# Side-chain requirements of an antibody interface with a cyanobacterial DUF3067 protein

The target was a DUF3067 domain-containing protein from Cyanobacteriota: MTGQELRQMLIDKWGHSYDVQLRRSQGKIFLQVMWKYLEQASFPMTEDEYQAHLDTIANYLHALGGTMQVQTFITQTRDRPRLGKAVSIPLDLGERASEWIL

The starting binder was an antibody Fv: VH: EVQLVQSGAEVKKPGSSVKVSCKASGGTFNDYAFSWVRQAPGQGLEWMGVIDPYFGDTNYAQKFQGRVTITADESTSTAYMELSSLRSEDTAVYYCARDRNLLLAFPSWGQGTLVTVSS VL: NFMLTQPHSVSESPGKTVTISCTRSSGSIKFFNAQWYQQRPGSAPTTVIYESTRRASGVPDRFSGSIDSSSNSASLTISGLKTEDEADYYCQSGNIILGYAVFGGGTKLTVL

Predicted complex (target, then binder):
């Protein structure tokens, strides 16, 4: 999955180019879909900066083996990003978790 | 514009503790992670730990585990670092740094706080 | 944990190009990314490059960052070198999965 494909998935699901972040909590990795999006006048990134950021996130998802988990979760969820409440997508690293313990 | 303003310089005795503050302005406080980095005189930068205020989660460098406590107060937009059992080797400038995307990249830095530990 | 190795010092003449290397001892630097910070004497570090290749706001385009996967290294390149570029430069990388960051030992850039 490319950064552009990730962007299109967010648009198809929720109608905007939402900001995304990888976060770590209690040893678990989450892809968070935030409540801010590119199409807002106050969004702090340019379109080029946003696309580069999504490319970086997509590369992390691919390397972590989380691409299908993200696709499935977004397809199935009834949640949407709201002010102060991200959609938090847990990434199950499974057997690959040991590859990242360095 | 993002600003990180730290508390003033401190002089401490060995065995005591120090608590440094870092007040953030600009943006939503819980969108960011806050790291603490120190620099002893004539030495390089040394990462100490991080807090993610959204989850309240912390992680500390092994060297400081058990002596460092990093906290955050969303109501005052302030992150804190407390270092206990101070030794002369802890004499350093302590920086806070902010990571917008939680990728452990620090686009914003505080001005630094000198902590001098002397007997 | 991993280490980041930088040269202790580099020097070059005004107008020339300098490249500072940063080698990551384990884990893919392409995956984990690298950052570059400039520090002048008596001042806080300032960000030059983040996410391996992105310039921080206000940084001139003569500063660039790059990754070489085969050597597992990052590079900071400064073209059109100016005397004001004389500073210490630190690379930094991390492990987002385990939640920690590491700095390189720093490189003193001298502009002669």
């Amino acid at each position: 999955m490319t950064g552009q494909e990730l962007r299109q998935m967010l648009i198809d699901k929720w109608g905007h180019s939402y900001d995304v972040q990888l976060r770590r909590s209690q040893g678990k990795i989450f892809l968070q879909v935030m409540w801010k999006y590119l199409e807002q006048a106050s969004f702090p990134m340019t379109e080029d900066e946003y696309q580069a950021h999504l490319d970086t996130i997509a590369n992390y998802l691919h390397a972590l083996g989380g691409t299908m988990q993200v696709q499935t979760f977004i397809t199935q969820t009834r949640d949407r990003p709201r002010l102060g409440k991200a959609v938090s997508i847990p990434l199950d690293l499974g057997e690959r978790a040991s590859e990242w313990i360095l | 514009e993002v600003q990180l303003v730290q508390s003033g310089a401190e002089v401490k005795k060995p065995g005591s503790s120090v608590k440094v503050s870092c007040k953030a302005s600009g943006g939503t406080f819980n969108d960011y992670a806050f790291s603490w980095v120190r620099q002893a005189p004539g030495q390089g930068l040394e990462w100490m730990g991080v807090i993610d205020p959204y989850f309240g989660d912390t992680n500390y460098a092994q060297k400081f585990q058990g002596r460092v406590t990093i906290t955050a107060d969303e109501s005052t937009s302030t992150a804190y670092m407390e270092l206990s059992s101070l030794r002369s080797e802890d004499t350093a400038v302590y920086y806070c740094a902010r990571d917008r995307n939680l990728l452990l990249a620090f686009p914003s830095w505080g001005q630094g706080t000198l902590v001098t530990v002397s007997s | 944990n991993f280490m980041l190795t930088q040269p202790h010092s580099v020097s070059e003449s005004p107008g020339k190009t300098v490249t500072i290397s940063c080698t990551r001892s384990s884990g893919s630097i392409k995956f984990f990314n690298a950052q570059w910070y400039q520090q002048r004497p008596g001042s806080a570090p300032t960000t030059v490059i983040y996410e391996s290749t992105r310039r921080a706001s206000g940084v001139p385009d003569r500063f660039s960052g790059s990754i070489d996967s085969s050597s597992n290294s990052a590079s900071l390149t400064i073209s059109g070198l100016k005397t004001e570029d004389e500073a210490d430069y630190y690379c930094q990388s991390g492990n987002i999965i385990l939640g920690y960051a590491v700095f390189g030992g720093g490189t003193k850039l001298t502009v002669l």

In the starting model, VH lay against the target's strands, with VH D52, Y54 and F55 gathered around target R23. VL covered a helical surface that included target Y60, W100 and I101. Below, binder residues are marked VH or VL, and unmarked residues belong to the target. Numbering is sequential along each chain and follows no antibody scheme.

All structures and outcomes were computed, with each mutant judged by a score of its predicted interface and never by experiment. Each was compared with the parent sequence, meaning the best design up to that point.

## The W100 patch and the surroundings of R23

VL F32Y + VL I97K scored level with the parent sequence and was set aside. The tyrosine preserved the phenylalanine's contacts and added packing and a hydrogen bond to I101, while the lysine exchanged L64 and W100 for L93 and I101. VL N95 lost its hydrogen bond to W100, so gains and losses may have cancelled.

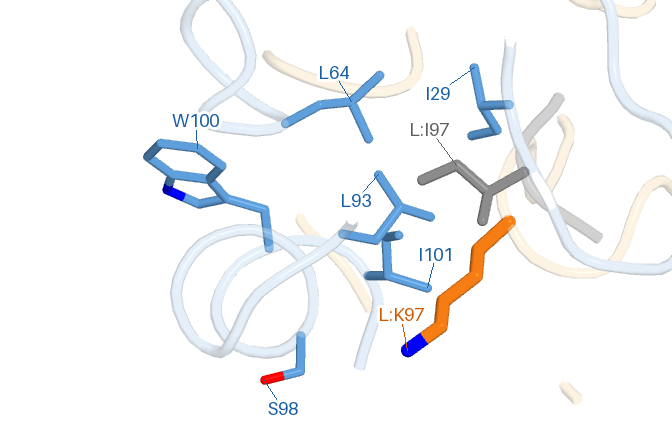
VL I97K is shown near L64, L93, W100 and I101, with the old side chain gray, the new one orange and target residues blue. In every panel, a dashed line is a polar contact in that particular model; the text follows the consensus of the predictions, so the two can differ.

VH D52R + VL G27F was a poorer predicted binder. The arginine replaced a salt bridge to R23 with a closely opposed positive charge, and the backbone hydrogen bonds from VH N30 and VH D31 to R23 disappeared. Repulsion probably outweighed the phenylalanine's new packing against E99, W100 and L102.

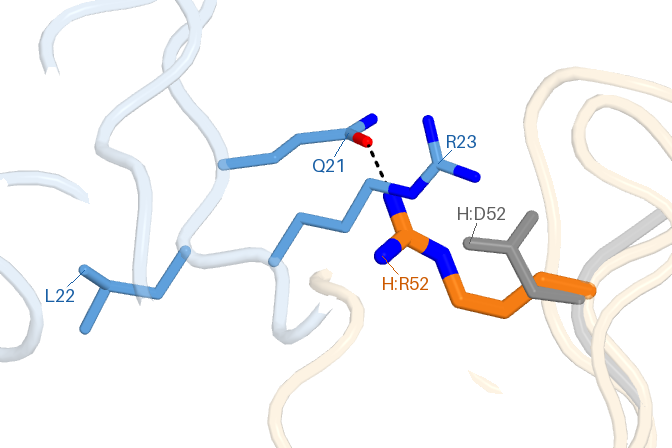
VH D52R is shown beside Q21, L22 and R23, with the old binder superimposed on the new pose.

VH N30R + VH N101D scored above the parent sequence and took its place. The arginine kept the backbone hydrogen bond to R23, rested against W35 and bonded to the G84 backbone. The aspartate settled against Q21 and L22, which the asparagine had only grazed, while VH T28 and VH Y54 also gained contact with W35. Either mutation could have supplied the benefit.

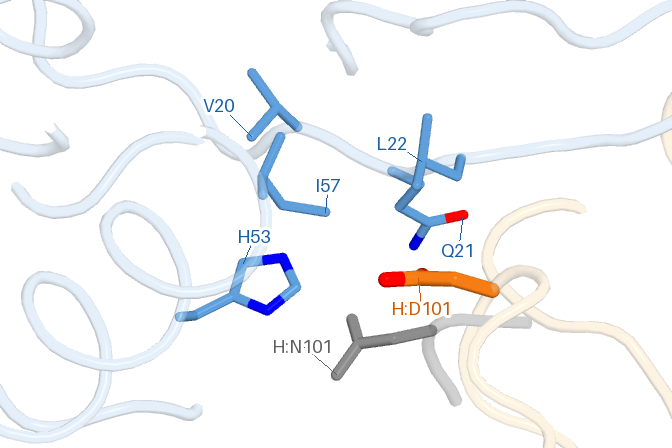
VH N101D is shown with Q21, L22 and H53.

## The CDR3 loops and neighbouring VH contacts

VH L103N + VL N95W scored far below the new parent sequence. Leucine packing against Y60 gave way to a hydrogen bond, while the tryptophan spread over W100, I101 and L102 from a previously marginal position. Y60 may prefer a nonpolar partner, or the bulky indole may have been hard to accommodate.

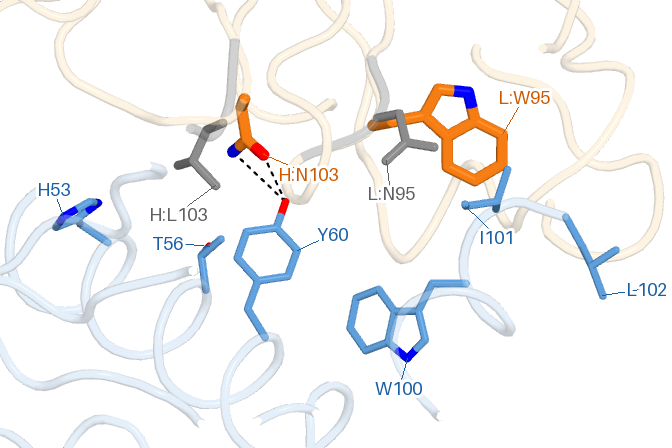
VL N95W and VH L103N are shown with Y60, W100, I101 and L102.

VH R30N + VL I96L left predicted binding essentially unchanged, and the parent sequence was retained. Restoring asparagine removed that position's W35 and G84 contacts, while leucine met Y60 as isoleucine had. This suggested that VH D101 mattered more to the earlier gain, although compensation by the leucine could not be excluded.

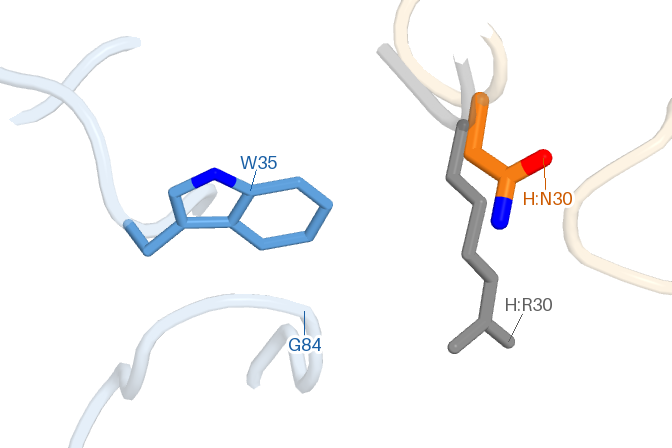
VH R30N is shown next to W35 and G84.

VH F55Q + VH L102I was predicted to impair binding. The phenylalanine had covered R23, S25, F30 and Q32, whereas glutamine scarcely reached S25. Isoleucine reproduced the leucine's packing and its main-chain hydrogen bond with L22, making the missing ring the likelier cause.

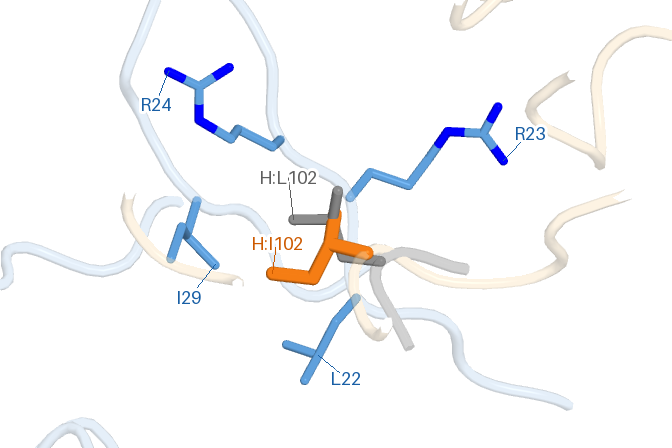
VH L102I is shown against L22, R23, R24 and I29.

## CDR-H2 and the contacts around Y60

VH D57L + VH N59Y was greatly inferior by the score. Leucine still touched S25 but could not replace the aspartate's hydrogen bonds to S25 and the Q26 backbone. The tyrosine, like the asparagine before it, only brushed R24, so the lost polar bonds offered the simplest explanation.

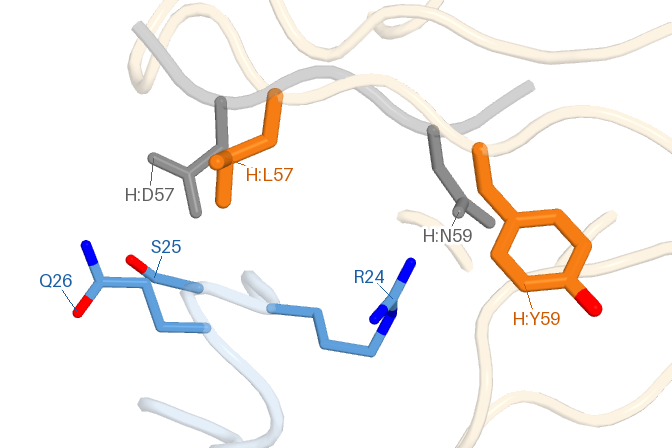
VH D57L and VH N59Y are shown alongside R24, S25 and Q26.

VH L103P + VL F31V scored below the parent sequence. Proline contacted L22 instead of Y60. Valine retained the backbone hydrogen bond to Y60 and contact with W100, but lost the phenylalanine's packing against Y60, A63 and L64. Both mutations thus withdrew nonpolar surface from the same helix, and either could have been responsible.

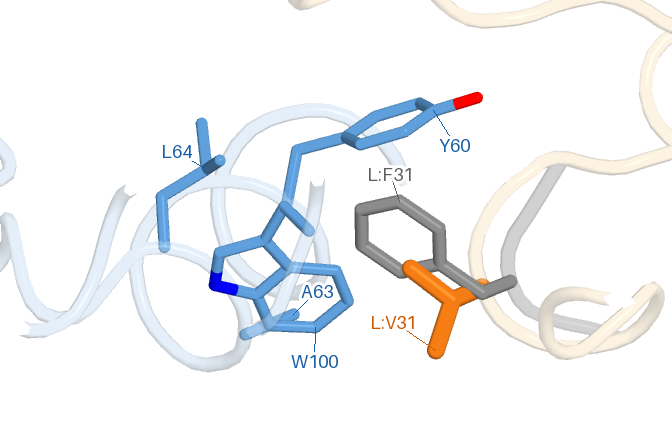
VL F31V is shown with Y60, A63, L64 and W100.

VH Y54L + VL I96T was a much poorer predicted binder. The tyrosine had lain against Q32, W35 and A86 and hydrogen-bonded to the A86 backbone, whereas leucine reached only R23. Threonine largely gave up the isoleucine's contact with Y60, and VL N33 lost its hydrogen bond there. The penalty may therefore have arisen on both sides of the site.

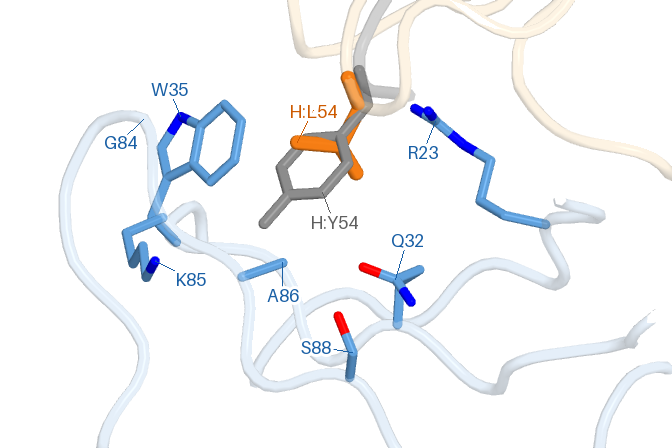
VH Y54L is shown among R23, Q32, W35 and A86.

VH D57H + VL L98Y was predicted to impair binding severely. Histidine kept a hydrogen bond to S25 but touched Q26 without bonding to its backbone, while tyrosine contacted I101 as leucine had. VH D57L had lost the same Q26 bond, suggesting that a compact carboxylate suited this spot.

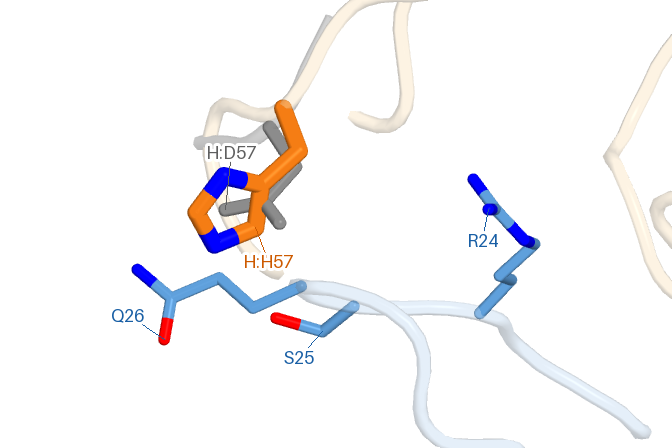
VH D57H is shown beside R24, S25 and Q26.

With VH F55T + VL F31A, the mutant scored far below the parent sequence. Threonine kept only S25 from the broad footprint of the VH ring, and alanine kept only W100 from that of the VL ring. A new salt bridge between VH D57 and R24 apparently could not offset so much lost aromatic packing.

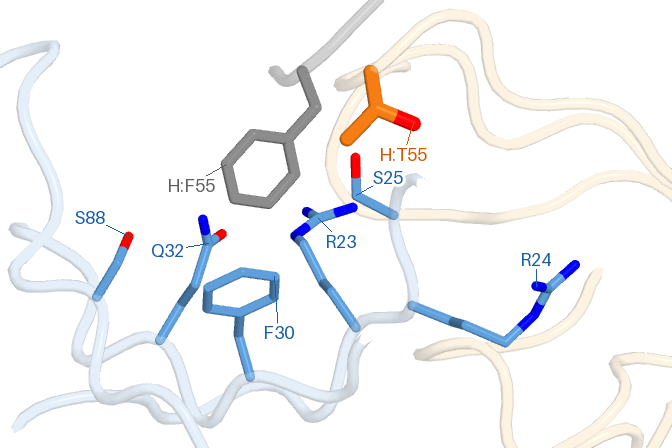
VH F55T is shown with R23, S25, F30 and Q32.

## The Q21–S25 strand and its flanks

VH D52Y + VH L102W was markedly inferior by the score. Tyrosine stayed against R23 but could not form the salt bridge. Tryptophan preserved the main-chain bond with L22 yet lost the leucine's packing against L22 and I29. Lost charge pairing, as with VH D52R, and a poor fit of the larger rings were both plausible causes.

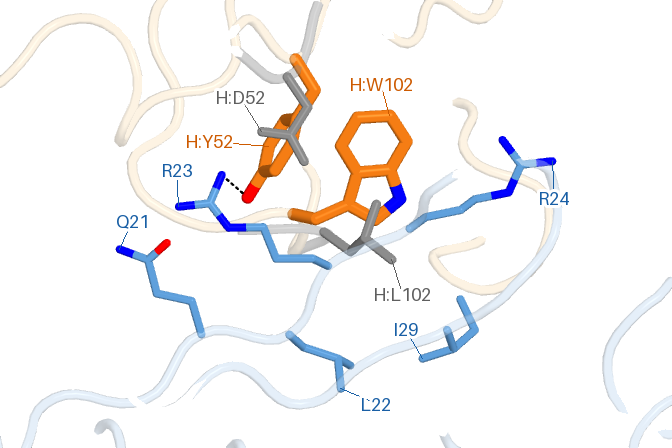
VH L102W and VH D52Y are shown around L22, R23, R24 and I29.

VH F55N + VH R100T gave a far poorer predicted binder. Asparagine offered a hydrogen bond to S25 in place of the ring's packing, and threonine lost the arginine's glancing contacts with M45 and H53. Every replacement of VH F55 had accompanied a decline, which implicated the ring, although none was tested alone.

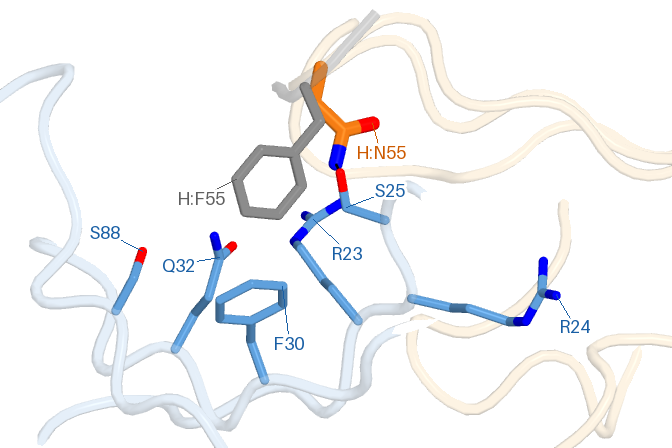
VH F55N is shown near R23, S25, F30 and Q32.

VH R30N + VH L102P scored below the parent sequence. Asparagine again gave up W35 and G84, a loss tolerated earlier. Proline, which has no amide hydrogen, lost the main-chain bond with L22 as well as packing against R24 and I29, and was the more probable cause.

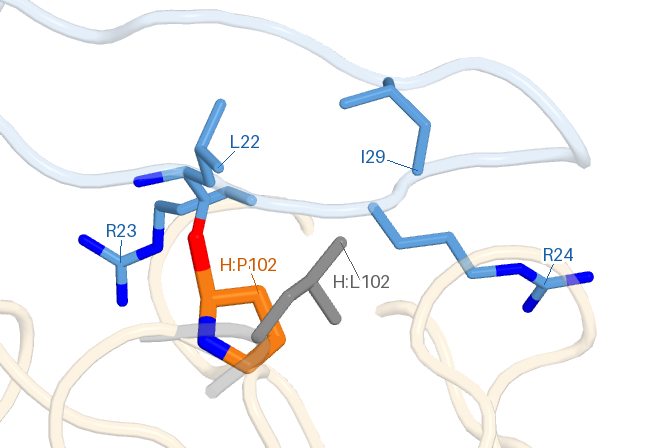
VH L102P is shown with L22, R23, R24 and I29.

VH D31N + VH N59I was predicted to impair binding. The neutral amide kept the backbone hydrogen bonds to Q21 and R23 and contact with W35, but lost the salt bridge and packing with K36. Isoleucine made closer contact with R24, which seemingly did not make up for the missing charge pair.

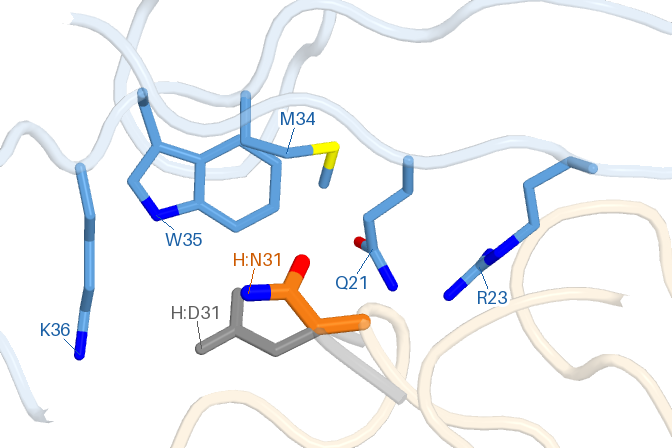
VH D31N is shown with Q21, R23, W35 and K36.

VH A33I + VL L98K was a better predicted binder and became the parent sequence. Isoleucine packed against R23, where alanine had made no stable contact, and lysine maintained the leucine's contact with I101. VH R100 also closed on M45, and VH D101 bonded to the L22 backbone. Filling space beside R23 was a plausible explanation, but the lysine's contribution was not separated from it.

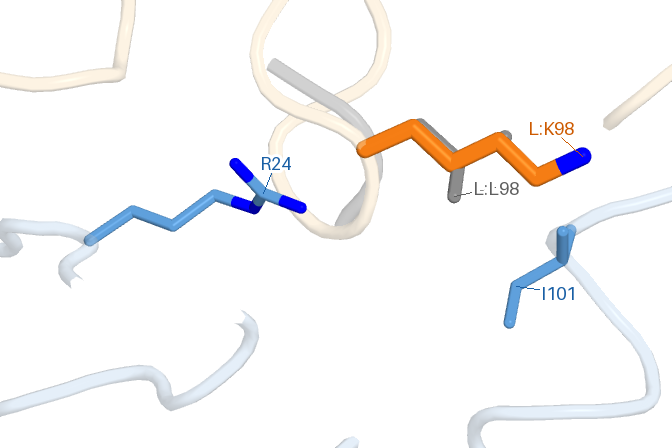
VL L98K is shown near R24 and I101.

## The assembled interface

The best design carried VH N30R + VH A33I + VH N101D + VL L98K. It scored far above the starting antibody, and its interface was predicted with confidence.

Its sequence was: VH: EVQLVQSGAEVKKPGSSVKVSCKASGGTFRDYIFSWVRQAPGQGLEWMGVIDPYFGDTNYAQKFQGRVTITADESTSTAYMELSSLRSEDTAVYYCARDRDLLLAFPSWGQGTLVTVSS VL: NFMLTQPHSVSESPGKTVTISCTRSSGSIKFFNAQWYQQRPGSAPTTVIYESTRRASGVPDRFSGSIDSSSNSASLTISGLKTEDEADYYCQSGNIIKGYAVFGGGTKLTVL

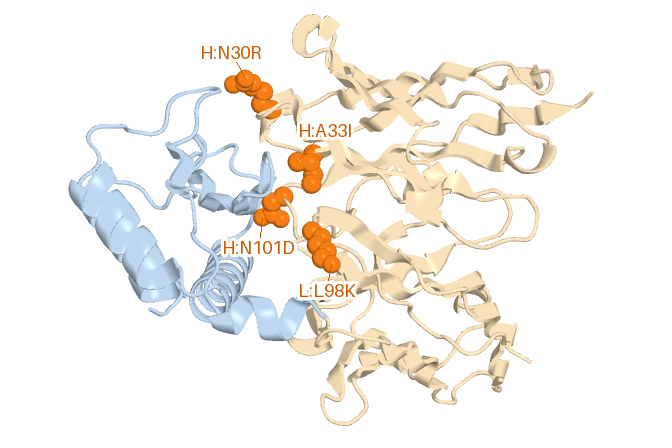
The final complex is shown with the target pale blue, the binder pale orange and side chains that differ from the start as orange spheres.

Because mutations came in pairs, preferences at single positions remained inferences. Along the target's strands, the predictions favored carboxylates at VH D52 for R23, VH D31 for K36, VH D57 for S25 and Q26, and probably VH D101 beside Q21 and L22. They also favored aromatic rings at VH Y54 and VH F55, an aliphatic side chain at VH I33, and leucine or possibly isoleucine at VH position 102, with its backbone free to pair with L22. Around Y60, they favored nonpolar packing from VL F31, VL I96 and VH L103.

VH position 30 and VL positions 32 and 97 appeared more tolerant. By the same predictions, the changes to avoid were neutralizing or reversing the acidic contacts, shrinking the aromatic rings, placing proline or tryptophan at VH position 102, and trading nonpolar contact with Y60 for small or polar side chains.